Minibinder designs against a prevent-host-death family protein

The target is a prevent-host-death family protein from Stackebrandtia albiflava.

Target sequence: MIPAVTVNFSELVNKNRSTLALLDDNPGIRLHRRDGEDLVLTTVERYETHLATVSDAHRFLIALTRMKAWRKDVLEEVLPSVYPWVRFLPEPERAEFAAELADLAEAADSIGNQSALPTLVAAWRHTAEIHADPVLHRVLNREYGDDFGEVPEPGAPEAAG

Starting binder: MSDFFDFDSKEGLESMQRIYEILLKEYEKMKKEGVDPDDAENLEDALKLAKRIIERMKKMLEQ

This is the structural model for those sequences.
Amino acid sequence: MIPAVTVNFSELVNKNRSTLALLDDNPGIRLHRRDGEDLVLTTVERYETHLATVSDAHRFLIALTRMKAWRKDVLEEVLPSVYPWVRFLPEPERAEFAAELADLAEAADSIGNQSALPTLVAAWRHTAEIHADPVLHRVLNREYGDDFGEVPEPGAPEAAG
Amino acid sequence: MSDFFDFDSKEGLESMQRIYEILLKEYEKMKKEGVDPDDAENLEDALKLAKRIIERMKKMLEQ
């Protein structure tokens, strides 16, 4: 959950009624501190609902990606609906993302720590953004010469279409 | 662009509803064609979870 409104922590201390009233129109408040990490202020009920929804979303991803007979056309429709940027990934990379997502999501749910999942998703999102930016894609291919792995990017179009 | 699914937006809710409809269509095909029981169980679990997620998102957006 990313709060839409930010206030200084001192406002909570000095003007608590008006600061807390912001929760009427915002699910949470970001509290900025000069000499510490930002804090999130919300109600216990809202916090617990968010945690339950995140847990259900991880279990949802596990169920989707564990299917043995997963059909390509269903995968191609579902993943872009969850992560719109997936449309910019070439087919082999979409399949690789789905496999890595399933393995990591299951492990993260079993230990209750989901910090590794956002990192994986962010890395694939950055890869998709490179494919979506034709100027950046040309610059990176020119500077690296396509030899960053064992196999050059064979026959893949610049835009995965 | 969110690193994870956005549970607090109308756009996120609409995406989740679309996913639910896609999965429901696939489930109906599986019942008709007869497929791996493990895949059927996983899809049933996904449908239950998607429905529960959608209901929570509707509640959060109404507030």

All structures and binding effects here are model predictions, not experimental findings.

The first design makes S2→D in the binder's N-terminal loop, where the serine only grazes target W85 and R125. Predicted affinity shows no real departure from the starting binder, which remains the current lead. The aspartate merely brushes R125, forming no salt bridge.

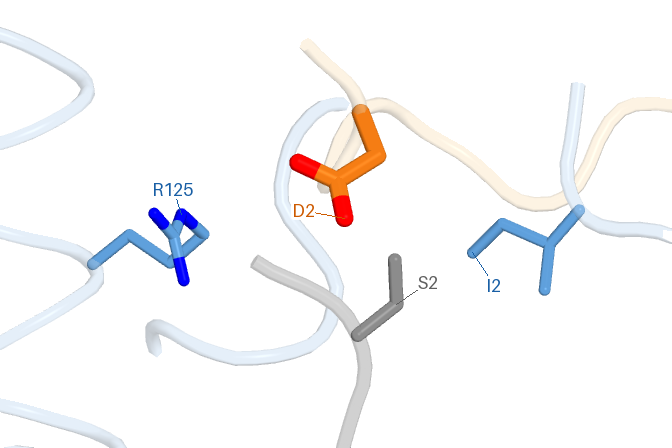
S2→D beside target I2 and R125, with the old side chain gray (overlaid on the new pose), the new one orange and target residues blue. Dashes in these pictures mark polar contacts in a single prediction; some don't hold up in repeat predictions, and the text doesn't count them.

Next come D3→L and F7→L in that loop and K29→R in helix 1. D3 forms a salt bridge with target R125, F7 lies against target T53, V54 and A57, and K29 sits near the like-charged target R71. Together they may render the binder more potent, by prediction, and this becomes the current lead. L3 gives up the bridge, L7 keeps T53 and V54, R29 leans on R71, and binder F4 gains target F60. Better packing may outweigh the lost bridge, but no mutation can be credited alone.

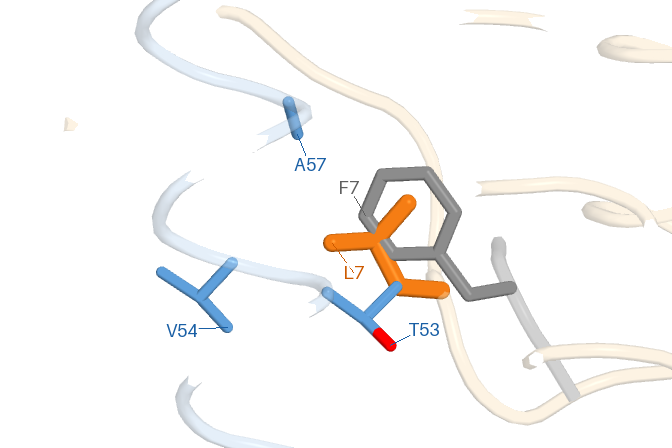
F7→L with target T53, V54 and A57.

L23→P changes a helix 1 residue resting on target F60 and W70, R52→M removes a helix 2 salt bridge to target D56, and Q63→R alters the lightly engaged C-terminus. Predicted binding goes down sharply. P23 touches target L64 and W70 but loses F60, M52 hardly reaches D56, and R63 finds no steady partner. Proline probably distorts the helix, which would fit binder E26 losing its bridge to target R71.

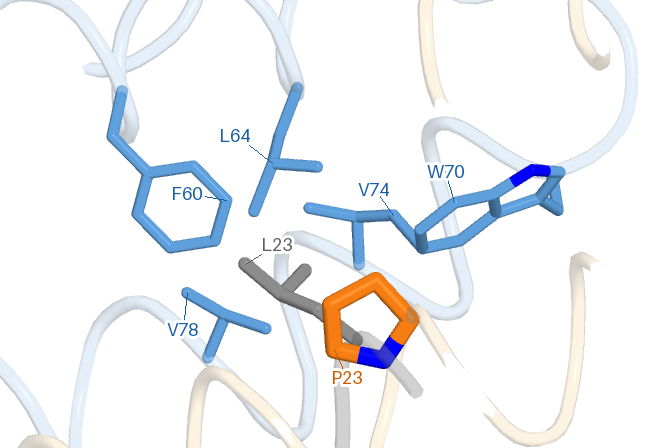
L23→P with target F60, L64, W70, V74 and V78.

L43→V shortens a helix 2 residue in light contact with target L64, M67 and W70. The affinity prediction is a large decline from the current lead. V43 sits against M67 and binder F4 loses target F60, which hardly explains so large a drop. Beta-branched valine may suit the helix or the binder's core poorly.

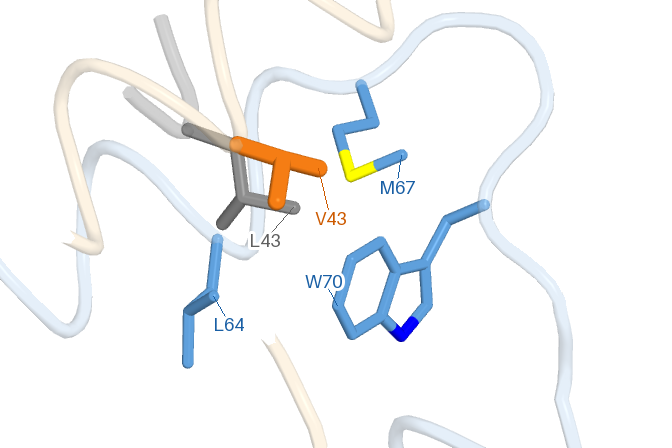
L43→V with target L64, M67 and W70.

The next design combines I22→R and R29→S in helix 1 with A46→G in helix 2. The old residues lie against target E77 and V78, R71, and F60, respectively. The set is expected to render the binder less potent. The pose shifts: R22 pairs with target D73, S29 disengages, and G46 only skims target F60 and A63. A new salt bridge seems a poor trade for nonpolar packing, and glycine may loosen the helix.

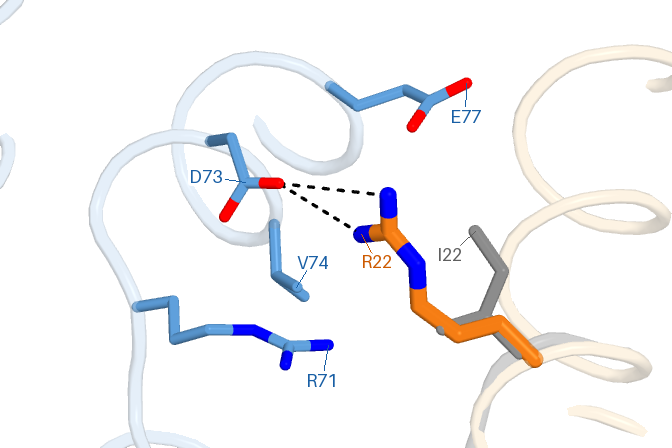
I22→R with target R71, D73, V74 and E77, the old binder overlaid on the new pose.

F5→D, L23→R and E26→R add charge to the loop and helix 1. F5 brushes target S81 and V82, L23 meets target F60 and W70, and E26 bridges to target R71 while touching V74. Modelled binding falls steeply, and the binder cannot be placed reliably. Plausibly, R23 brings charge into an aromatic patch while R26 repels R71.

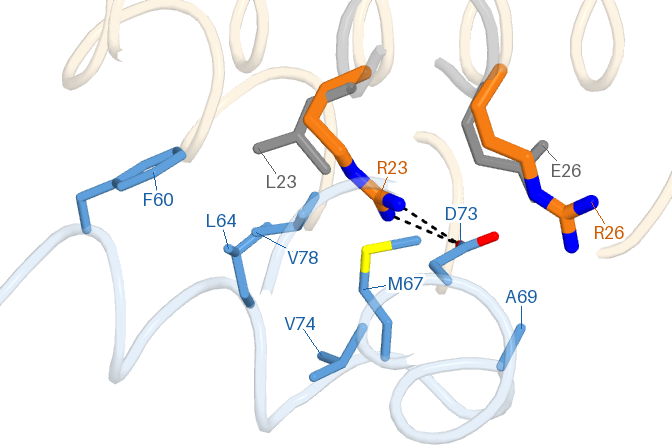
L23→R and E26→R with target F60, L64, M67, A69, D73, V74 and V78.

L23→A and E26→A trim those same helix 1 contacts, while R52→L removes the bridge to target D56. Predicted affinity declines greatly from the current lead, again without a dependable pose. No charge is added here, so losing the original contacts may be enough, though their shares cannot be separated.

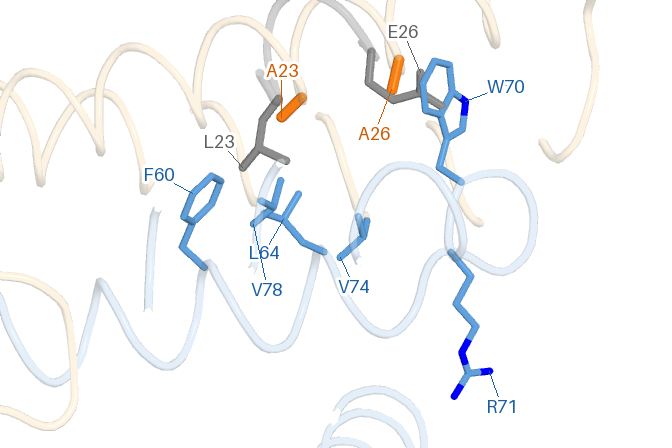
L23→A and E26→A with target F60, L64, W70, R71, V74 and V78.

Another design makes F5→E, S15→K and D38→E. Loop residue F5 skims target S81 and V82, S15 in helix 1 touches S81, and D38 in helix 2 pairs with target K68. The prediction leaves the binder about as potent as the current lead, which stands. E5 has no steady contact, K15 grazes target S81 and P84, and E38 preserves the bridge. Tolerance of an acid at position 5 suggests that F5→D was not the main problem earlier.

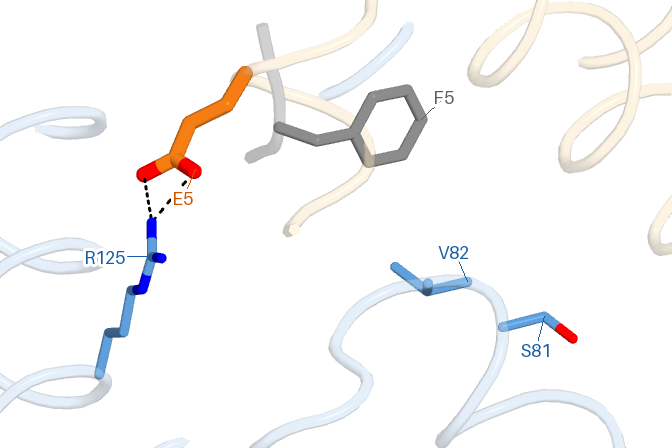
F5→E with target S81, V82 and R125.

L3→I and D8→Y change loop residues that brush target Y83 and target M1, I2 and H50, respectively. N42→Q lengthens a helix 2 residue hydrogen-bonded to the backbone of target R66. Predicted binding stays about level, so the current lead is kept. I3 reaches target H58, L61 and L117, and Y8 covers the target's N-terminus and hydrogen-bonds to H50. Losing the R66 bond and binder D38's bridge to target K68 may cancel those gains.

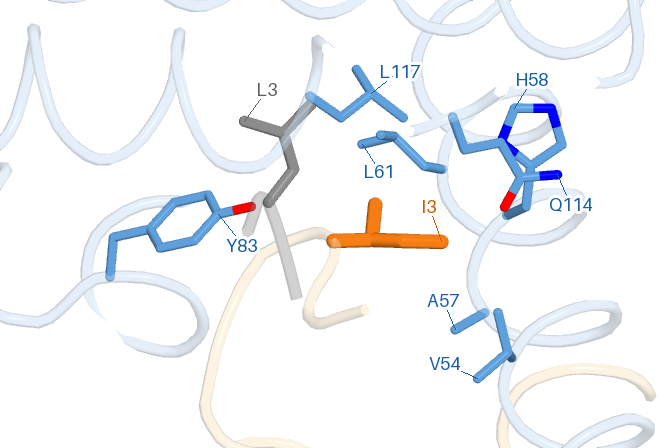
L3→I with target V54, A57, H58, L61, Y83, Q114 and L117.

D8→L changes that lightly engaged loop position, alongside M16→I and I22→H in helix 1, where M16 rests on target F60 and I22 on target E77 and V78. Computed affinity shows a large decline, and no trustworthy pose emerges. Reshaping two nonpolar contacts at once may spoil the fit of helix 1, though L8 could also contribute.

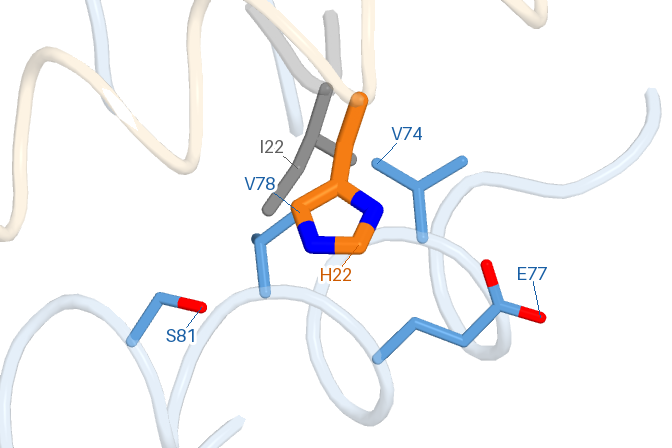
I22→H with target V74, E77, V78 and S81.

D8→H alone replaces the aspartate that skims target M1, I2 and H50. The model suggests a more potent binder, and this becomes the current lead. H8 lies against target I2 and P3 and hydrogen-bonds to H50. A ring that both packs and hydrogen-bonds seems to suit this site; tyrosine did likewise, its benefit perhaps masked by the accompanying mutations.

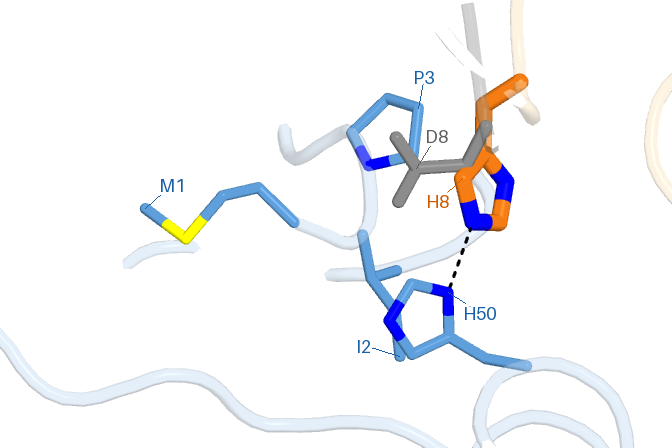
D8→H with target M1, I2, P3 and H50.

Next are F4→D in the loop, E14→K in helix 1 and I53→L in helix 2. F4 touches target V82, E14 has no steady partner, and I53 meets target D56, A57 and F60. Predicted binding goes up, making this the current lead. D4 lies against target Y83 and hydrogen-bonds to W85, K14 remains free, and L53 trades F60 for target T53. Binder M1, F5 and L7 also gain contacts, so the loop may be better seated, although no single mutation is isolated.

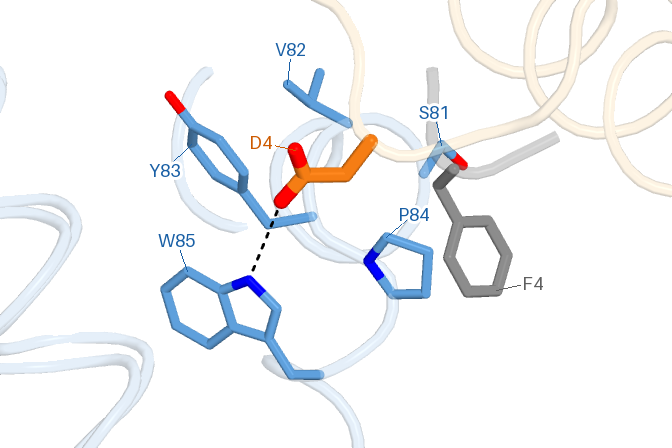
F4→D with target S81, V82, Y83, P84 and W85.

S2→D returns, with E26→L and R56→Q. S2 grazes target L61, while E26 in helix 1 and R56 in helix 2 form salt bridges with target R71 and D56, respectively. The affinity prediction is a steep decline from the current lead. L26 still touches target V74 and Q56 target T53, but both bridges disappear. Since S2→D was neutral earlier, the lost charge pairs are the likelier cause.

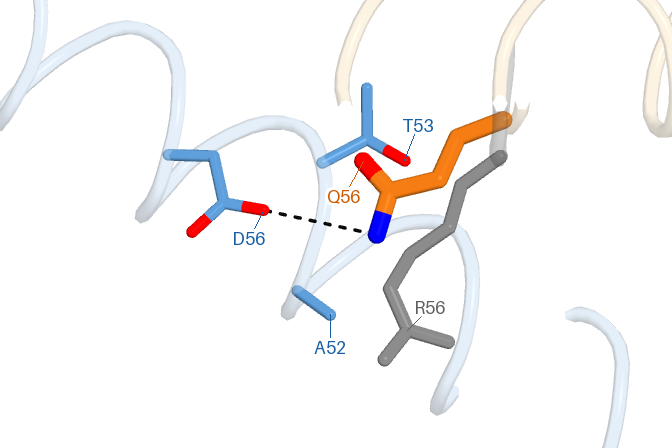
R56→Q with target A52, T53 and D56.

N42→A removes the helix 2 amide that hydrogen-bonds to the backbone of target R66. It is predicted to render the binder less potent. A42 still touches target R66 and M67, and new salt bridges join binder D4 to target R125 and binder D45 to R66. These apparently cannot replace the hydrogen bond, which glutamine also failed to make.

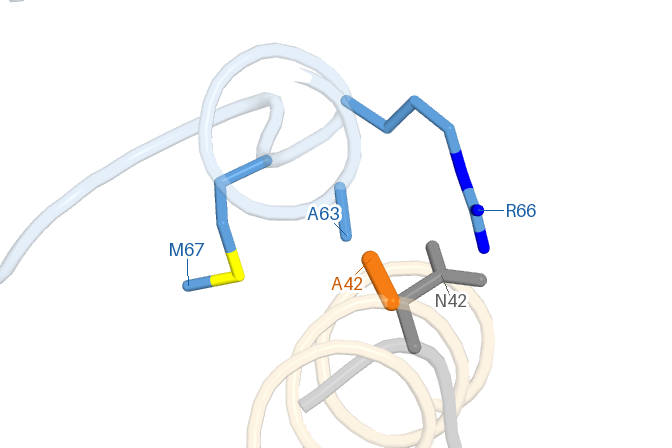
N42→A with target A63, R66 and M67.

F5→T, M30→V and L49→Q span the loop and both helices. F5 now rests on target S81 and V82, M30 grazes target M67, and L49 lies against target R59 and F60. Modelled binding drops sharply. T5 only brushes target P84, V30 disengages, and Q49 keeps both neighbors. A polar amide probably suits F60 poorly, and the loop loses its hold on target L61 too.

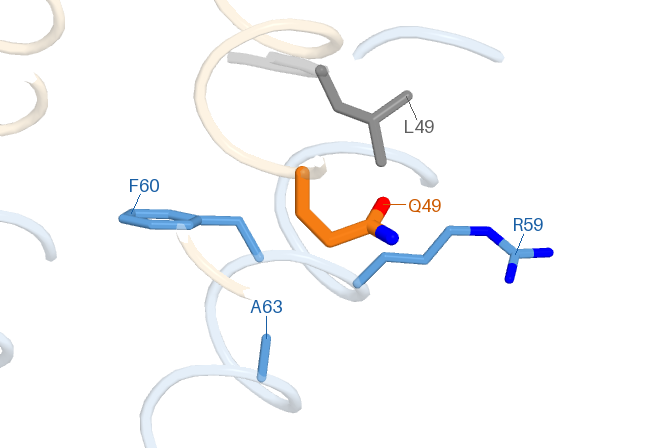
L49→Q with target R59, F60 and A63.

D4→W replaces the loop's hydrogen-bond partner for target W85. In helix 2, D38→R reverses the charge paired with target K68, and M60→S shortens a residue touching target T49 and T53. Predicted affinity declines from the current lead. W4 contacts target L61, V82 and Y83 but loses the hydrogen bond, while R38 and S60 make no steady contact. The added bulk apparently fails to offset these losses.

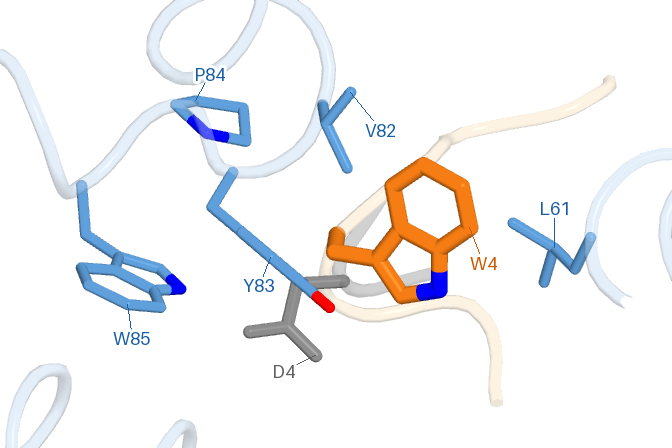
D4→W with target L61, V82, Y83, P84 and W85.

The best design overall carries D3→L, F4→D, F7→L, D8→H, E14→K, K29→R and I53→L. It is predicted to bind far better than the starting binder, with a confidently modelled interface.

Final binder: MSLDFDLHSKEGLKSMQRIYEILLKEYERMKKEGVDPDDAENLEDALKLAKRLIERMKKMLEQ

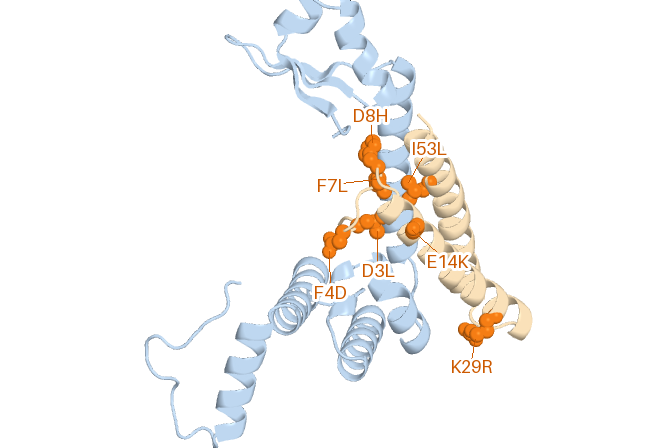
The whole final complex, with the target pale blue, the binder pale orange and side chains that differ from the start as orange spheres.

The predictions favor a nonpolar face around target F60, supplied by binder M16, I19, L23, A46, L49 and A50, with I22 against target V78 and leucine kept at 43. Around it they favor complementary charges: acids at binder 26 and 38 for target R71 and K68, and arginines at binder 52 and 56 for target D56. Much of this evidence comes from combined mutations. The clearest individual preferences are L43, asparagine at 42 for the target R66 backbone, and histidine at 8 for target H50. In the loop, the favored combination places leucines at 3 and 7 against target L61 and V54, and aspartate at 4 beside target W85. The predictions argue against proline, glycine or valine at the helical positions tested, against polar or smaller side chains on the nonpolar face, and against neutralizing or reversing the helices' salt bridges.